Tuning a minibinder for IscR

The target is the HTH-type transcriptional regulator IscR from Fokinia.

Target sequence: MFITTRTQYAVIALLELQNNEGRYITLSSIANKHSIELSYLEVICAKLRRNGILKAAKGPGGGYSLVKPANQISLLSVLTAAGEKIKLTRCKGKHGCMKNNQKCETHELWTSMERHIKDYLHSINLPSLKSGSGCNFMRRIISQYSNDIP

Starting binder: SLEEIFRQLRNSKKFPIDELAEAVFILWMIGEDQGKGKEYYRIIRENLPEEYFKAFEKLVKEFENN

Folding the sequences together gives this model.
């Protein structure tokens, strides 16, 4: 399954920040609330900051906040910023996915499935992952690996 | 499109069963989220070779039991 613990914690943190839009929230408060290891959450959020999803403020009253409105943050962008790879093909080169650099018979199939999955993830924004949003598939996946979803 | 994906699938009889079943399972879950789960399941059943469909069906059962 392509959704990892890293993805789950990234989504949980972003949903907490969405609920506190316009404020800086400390990672320790999120970690305590959701029983997430602080050091793991720090790594994830630092990566999200470096990739343009989060901004940080130092000092008293500091923490993390969303760079832009939550409805402009797609699930695809979150997964990409967290370092997830959504690849069904083993091909990484420009010349093909076979040992002799030729396309395999199924290359087009894998590419088409991968694009379909990415298009779906692009269509899901952060608010869609809250209760009652109608994005039940992703909520079920996330809830499988987490006790709480904000 | 989904129909295009499954047309290509019927011509691919030497695929690793577990890898294809998992990919098709992910497509089915997307369909579930879009309210098209029954339609996707029917298309998958009609286009997957029997041994691949059995592997896919096992994944669906495991997911629904969790």
């Amino acid at each position: 399954m392509f959704i990892t613990t890293r993805t789950q914690y990234a989504v949980i943190a972003l949903l907490e920040l969405q609920n506190n839009e316009g404020r800086y929230i400390t990672l320790s408060s999120i970690a305590n609330k959701h029983s997430i290891e602080l050091s793991y959450l720090e790594v994830i959020c630092a990566k999200l900051r470096r990739n343009g999803i989060l901004k940080a403020a130092k000092g008293p009253g500091g923490g993390y906040s969303l760079v832009k409105p939550a409805n402009q943050i797609s699930l695809l962008s979150v997964l990409t910023a967290a370092g997830e790879k959504i690849k069904l093909t083993r091909c990484k080169g420009k010349h093909g996915c076979m040992k002799n650099n030729q396309k395999c018979e199924t290359h087009e199939l894998w590419t088409s499935m991968e694009r379909h999955i990415k298009d779906y993830l692009h269509s899901i924004n952060l608010p869609s992952l809250k209760s009652g949003s109608g994005c039940n598939f992703m909520r079920r996946i996330i809830s499988q690996y987490s006790n709480d979803i904000p | 499109s989904l129909e295009e994906i499954f047309r290509q699938l019927r011509n691919s009889k030497k695929f690793p069963i577990d890898e294809l079943a998992e990919a098709v399972f992910i497509l089915w879950m997307i369909g579930e989220d879009q309210g098209k789960g029954k339609e996707y399941y029917r298309i998958i059943r009609e286009n997957l070779p029997e041994e691949y469909f059995k592997a896919f069906e096992k994944l669906v059962k495991e997911f629904e039991n969790n």

All structures and outcomes here are computed predictions, not measurements.

Q: With lysine in place of Ile5 and leucine in place of Phe15, does the binder retain less predicted affinity?

A: Yes, it retains less, and has no reliable pose. Ile5 rests against the target's Ser112 and Met113, and Phe15 against its Thr106, Leu109 and Trp110. Adding charge or shrinking the ring could each disturb this largely greasy surface. The starting binder remains the working design.

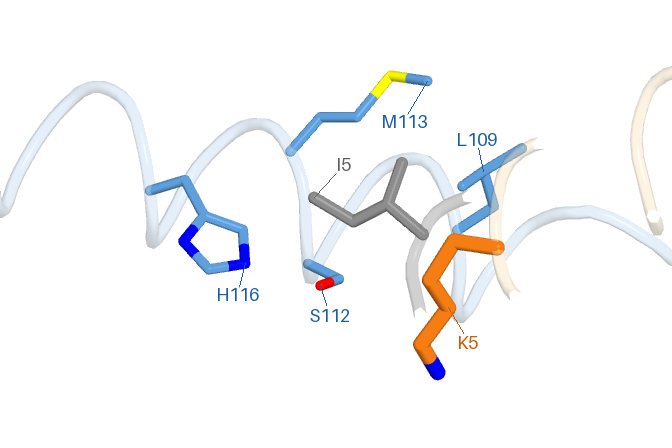
Lysine in place of Ile5 near the target's Ser112 and Met113, with the old side chain gray, the new one orange and target residues blue. The close-ups each come from a single predicted structure, whose polar contacts are dashed; the description keeps to bonds found in a majority of the models.

Q: Do arginine in place of Glu22 and glutamate in place of Leu27 reduce predicted binding?

A: Yes, sharply, and the variant cannot be placed with confidence. Glu22 hydrogen-bonds to the backbone of the target's Met1, while Leu27 lies against its Met113 and His116. Burying a charge at 27 is a plausible cost, though the mutations aren't separated.

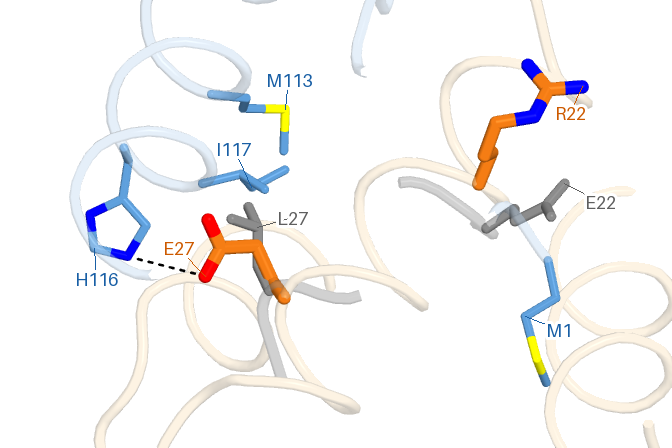
Glutamate in place of Leu27 and arginine in place of Glu22, with the target's Met1, Met113, His116 and Ile117.

Q: How would binding shift with threonine in place of Asp33?

A: It would likely weaken, and the pose becomes uncertain. Asp33 hydrogen-bonds to the target's Tyr120 and to the backbone of its Asn136 and Phe137. A single hydroxyl probably cannot replace a carboxylate with several partners.

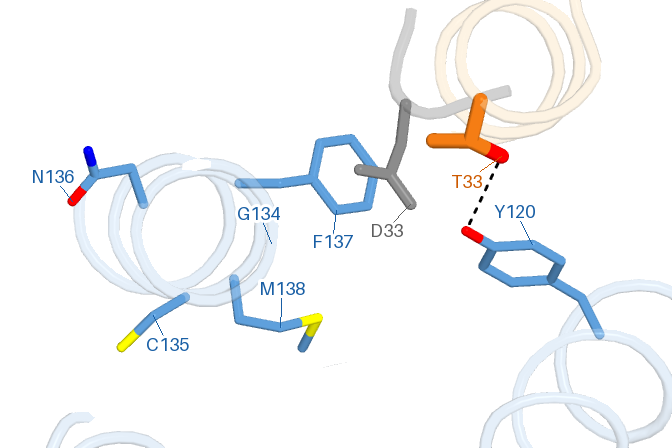
Threonine in place of Asp33, near the target's Tyr120, Asn136 and Phe137.

Q: Is the interaction likely to be reinforced by tyrosine in place of Ile5?

A: No, it is likely undermined, with no dependable pose. A large, flat ring may not fit where isoleucine meets the target's Ser112 and Met113.

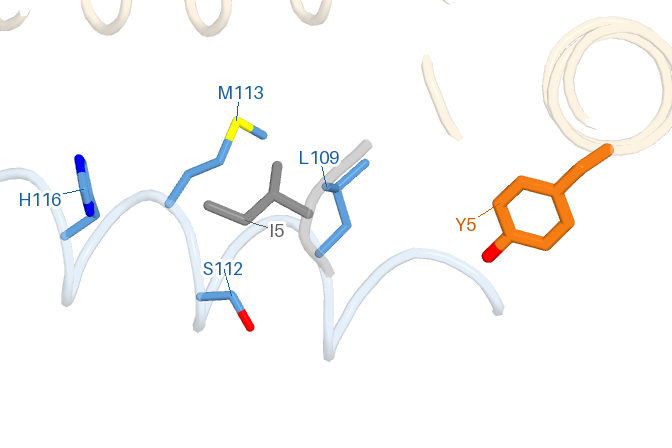
Tyrosine in place of Ile5, laid onto the earlier pose beside the target's Ser112 and Met113.

Q: Does a variant with leucine in place of Phe15 and arginine in place of Met29 retain less predicted affinity?

A: Yes, far less, and its placement is unclear. Met29 touches the target's Phe137, where a charged group may be unwelcome. Leu15 also features in a second setback, but again with a partner, so its share is unknown.

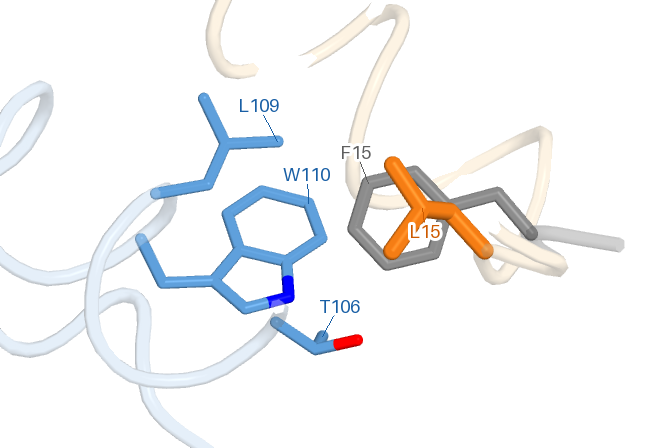
Leucine in place of Phe15, near the target's Thr106, Leu109 and Trp110.

Q: Does leucine in place of Met29 reduce predicted binding?

A: No, it increases it, and this variant becomes the working design. Both side chains contact the target's Phe137. Leucine stays hydrophobic but is less flexible and favors helices, so it may offer that ring a steadier surface.

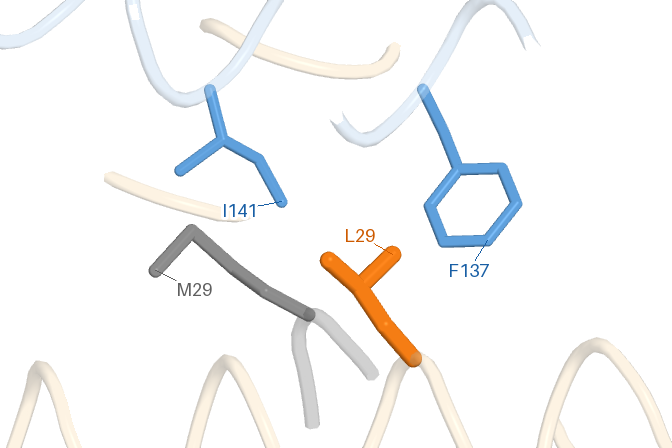
Leucine in place of Met29, beside the target's Phe137 and Ile141.

Q: How would binding shift with asparagine in place of Glu62?

A: It would likely weaken. Neither residue holds a steady target contact, and the binder's Glu19 even gains one with the target's Trp110, so contacts don't explain the loss. Asparagine's poor fit in helices might unsettle the binder's fourth helix.

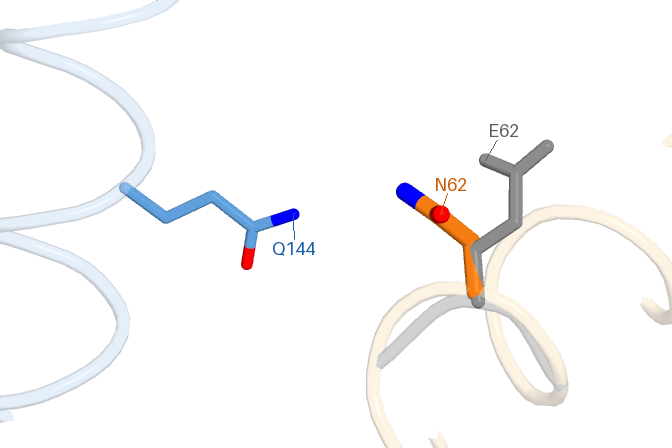
Asparagine in place of Glu62 with the target's Gln144, the old binder laid onto the new pose.

Q: Is the interaction likely to be reinforced by phenylalanine in place of Leu2 and serine in place of Asp33?

A: No, it is likely undermined. Phe2 keeps leucine's contact with the target's His116. Ser33 touches the target's Phe137 but lacks the hydrogen bond to Tyr120. Given the threonine result, losing aspartate is the likelier cause.

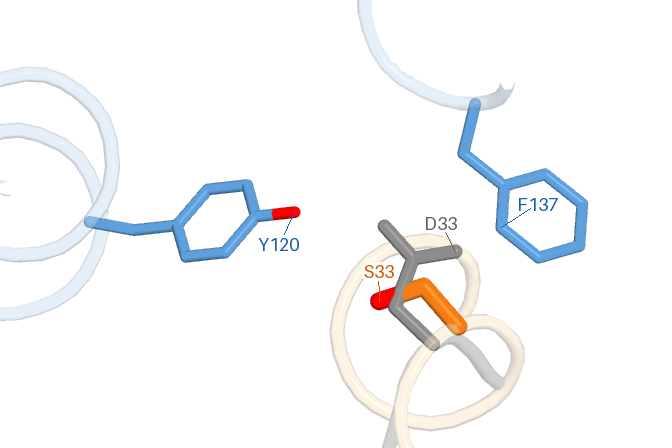
Serine in place of Asp33 near the target's Tyr120 and Phe137, the old binder laid onto the new pose.

Q: With asparagine in place of Ser1 and phenylalanine in place of Leu27, does the binder retain less predicted affinity?

A: Yes, much less. Ser1 only grazes the target's His116, and Asn1 makes no lasting contact. Phe27 keeps the target's Met113 and His116 but loses Ile117, while the binder's Ile26 loses the target's Phe2. The ring may be too bulky for the second helix to sit closely.

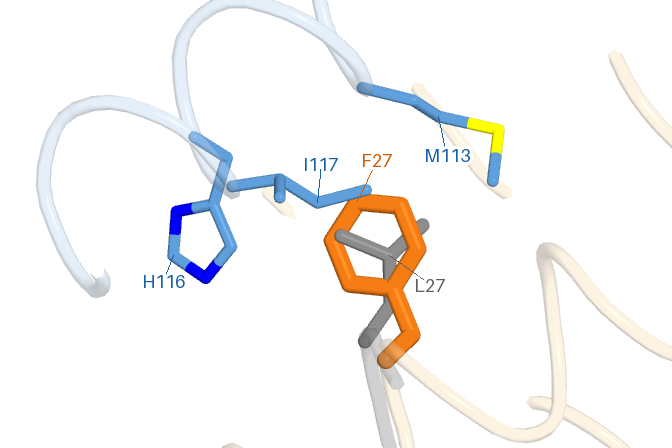
Phenylalanine in place of Leu27, with the target's Met113, His116 and Ile117.

Q: Do glutamate in place of Gln8 and tryptophan in place of Glu22 reduce predicted binding?

A: Yes, by a lot. Glu8 still meets the target's Leu109, but brings a charge to that nonpolar side chain. Trp22 gives up the packing and backbone hydrogen bond with the target's Met1 and reaches its Tyr145 instead. Either change could be costly.

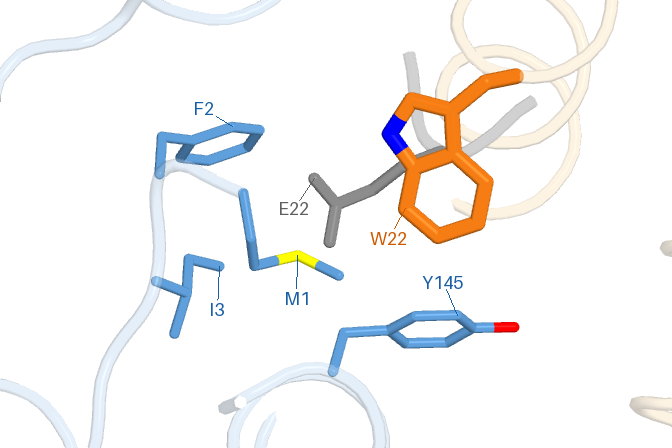
Tryptophan in place of Glu22, near the target's Met1, Phe2 and Tyr145.

Q: How would binding shift with serine in place of Ile5 and tyrosine in place of Phe63?

A: It would likely weaken. The pose moves, and Ser5, along with the binder's Phe6, meets the target's Leu109. Isoleucine's contacts with the target's Ser112, Met113 and His116 are gone. Tyr63 stays against the target's Arg140 and adds a hydrogen bond through its own backbone, so the small serine seems the likelier problem.

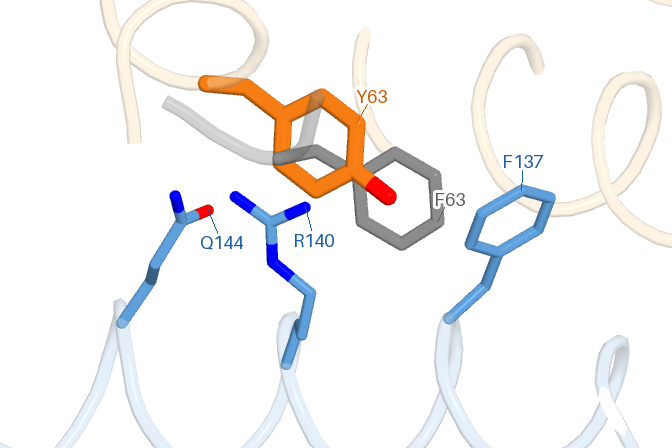
Tyrosine in place of Phe63, near the target's Phe137, Arg140 and Gln144.

Q: Is the interaction likely to be reinforced by alanine in place of Lys13?

A: No, it is likely undermined. This loop position has no steady target contact either way, and the binder's Ala23 gains one with the target's Trp110. The contacts leave the decline unexplained.

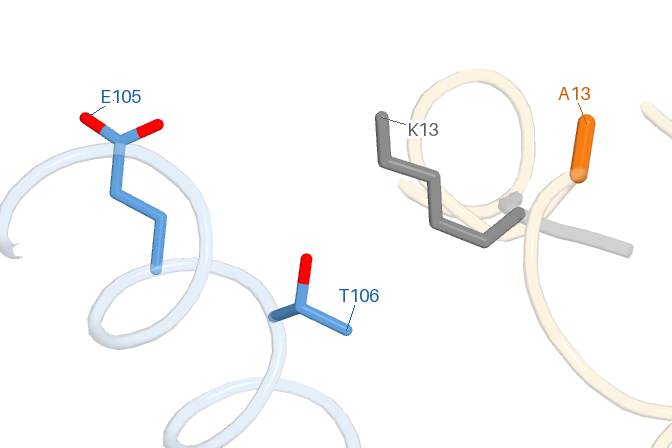
Alanine in place of Lys13, with the target's Glu105 and Thr106.

Q: With proline in place of Ser12 and aspartate in place of Glu64, does the binder retain less predicted affinity?

A: No, it retains about the same. Neither position engages the target consistently, before or after. The working design stays as it is, with Leu29 its only mutation.

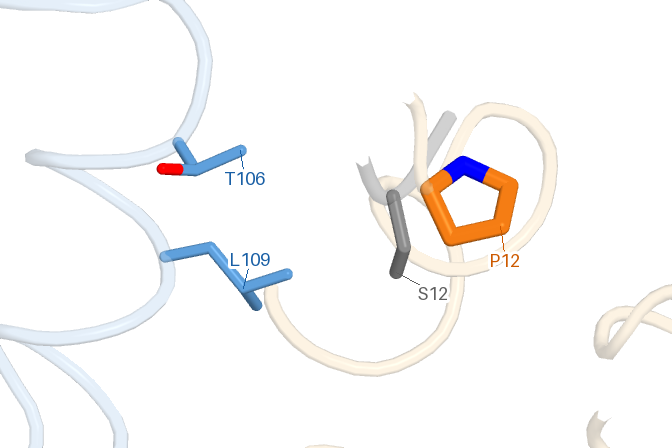
Proline in place of Ser12, with the target's Thr106 and Leu109.

Q: Does histidine in place of Tyr52 reduce predicted binding?

A: No, it increases it, and His52 joins the working design. Neither side chain makes steady contact with the target, so any benefit is presumably indirect, perhaps through how the binder's helices sit together.

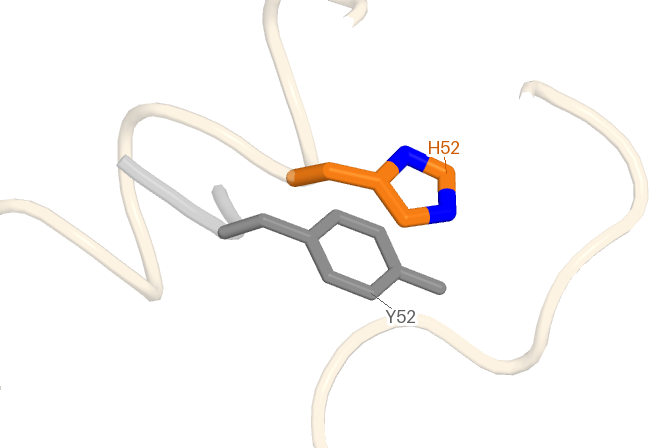
Histidine in place of Tyr52, with no target residue close enough to draw.

Q: How would binding shift with asparagine in place of Phe15 and glutamine in place of Glu22?

A: It would probably not shift, and neither mutation is kept. Asn15 loses the target's Leu109 but touches and hydrogen-bonds to its Thr106 and Trp110, while the binder's Leu9 picks up Leu109. Polar bonds can apparently stand in for the ring. Position 22 only brushes the target's Met1 either way, and the binder's Asp33 loses a hydrogen bond to the target's Asn136.

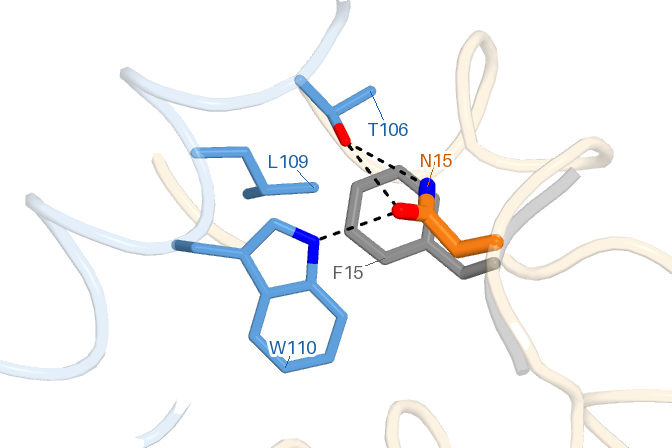
Asparagine in place of Phe15, beside the target's Thr106, Leu109 and Trp110.

Q: Is the interaction likely to be reinforced by leucine in place of Ile5?

A: No, it is likely left as is, and Ile5 stays. Leucine covers the same Ser112, Met113 and His116 on the target. Alongside the lysine, tyrosine and serine variants, this suggests a preference for a medium-sized aliphatic side chain.

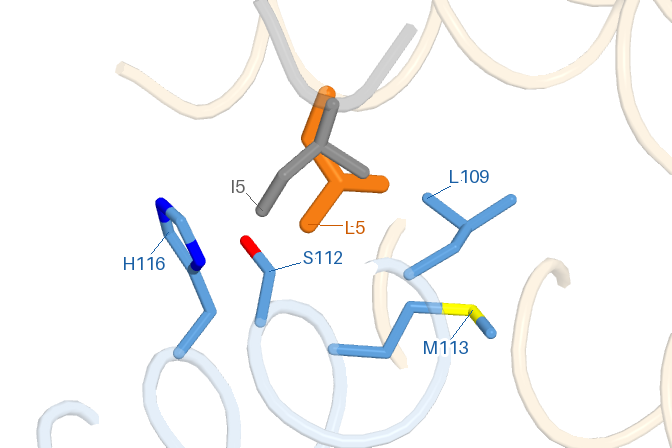
Leucine in place of Ile5, against the target's Ser112, Met113 and His116.

Q: With arginine in place of both Glu22 and Phe63, does the binder retain less predicted affinity?

A: No, it holds more, and both mutations enter the working design. Arg22, like glutamate, hardly reaches the target's Met1. Phe63 contacts the target's Asn136 and Arg139, whereas Arg63 lies against its Arg140. The binder's Leu29, Ile30 and Asp33 gain the target's Ile141, His116 and Ser133, respectively, while Phe25 loses Arg140 and Asp33 loses its bonds to Asn136.

The second helix may be settling better, though neither arginine can be credited alone. Arg22's presence here also points to Glu27 as the likelier trouble in their earlier pairing.

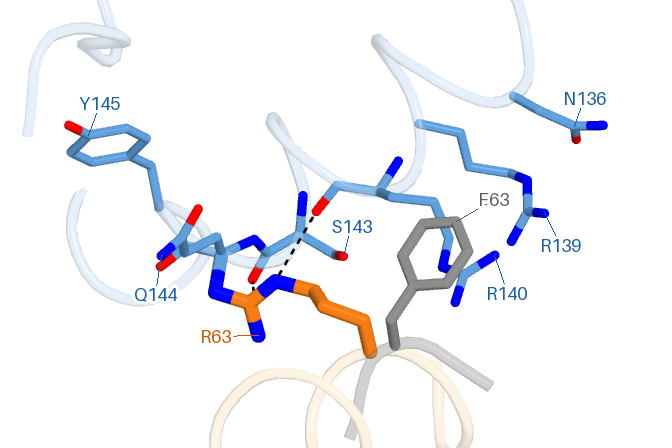
Arginine in place of Phe63, near the target's Asn136, Arg139 and Arg140.

The best design overall carries Arg22, Leu29, His52 and Arg63. It is predicted to bind far better than the starting binder, with a confidently modelled interface.

Final binder: SLEEIFRQLRNSKKFPIDELARAVFILWLIGEDQGKGKEYYRIIRENLPEEHFKAFEKLVKERENN

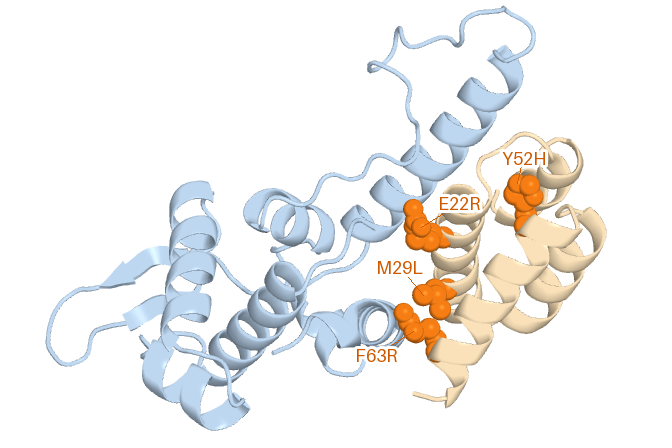
The final complex, with the target pale blue, the binder pale orange and the mutated side chains as orange spheres.

The predictions favor a hydrophobic face on the binder's second helix. Ile26, Leu27 and Ile30 together cover the target's Phe2, Met113, His116, Ile117, Tyr120 and Phe137, and Leu29 meets its Phe137, Arg140 and Ile141. Binder position 5 suits isoleucine or leucine. Position 15, facing the target's Thr106 and Trp110, suits phenylalanine and appears to tolerate a hydrogen-bonding asparagine.

Around that core, the predictions favor aspartate at binder position 33 for its hydrogen bond to the target's Tyr120. The binder's Glu19 and Glu32 form salt bridges with the target's Arg90 and Arg140, and arginines at 22 and 63 are favored as a pair.

The modelled results argue against tyrosine at binder position 5 and small hydroxyl side chains at 33. Less certainly, since the mutations come in pairs, they discourage charge at 5, 8, 27 or 29, serine at 5, leucine at 15, and bulky rings at 22 or 27. Positions without target contacts also need care, with the predictions preferring lysine at 13, histidine at 52 and glutamate at 62.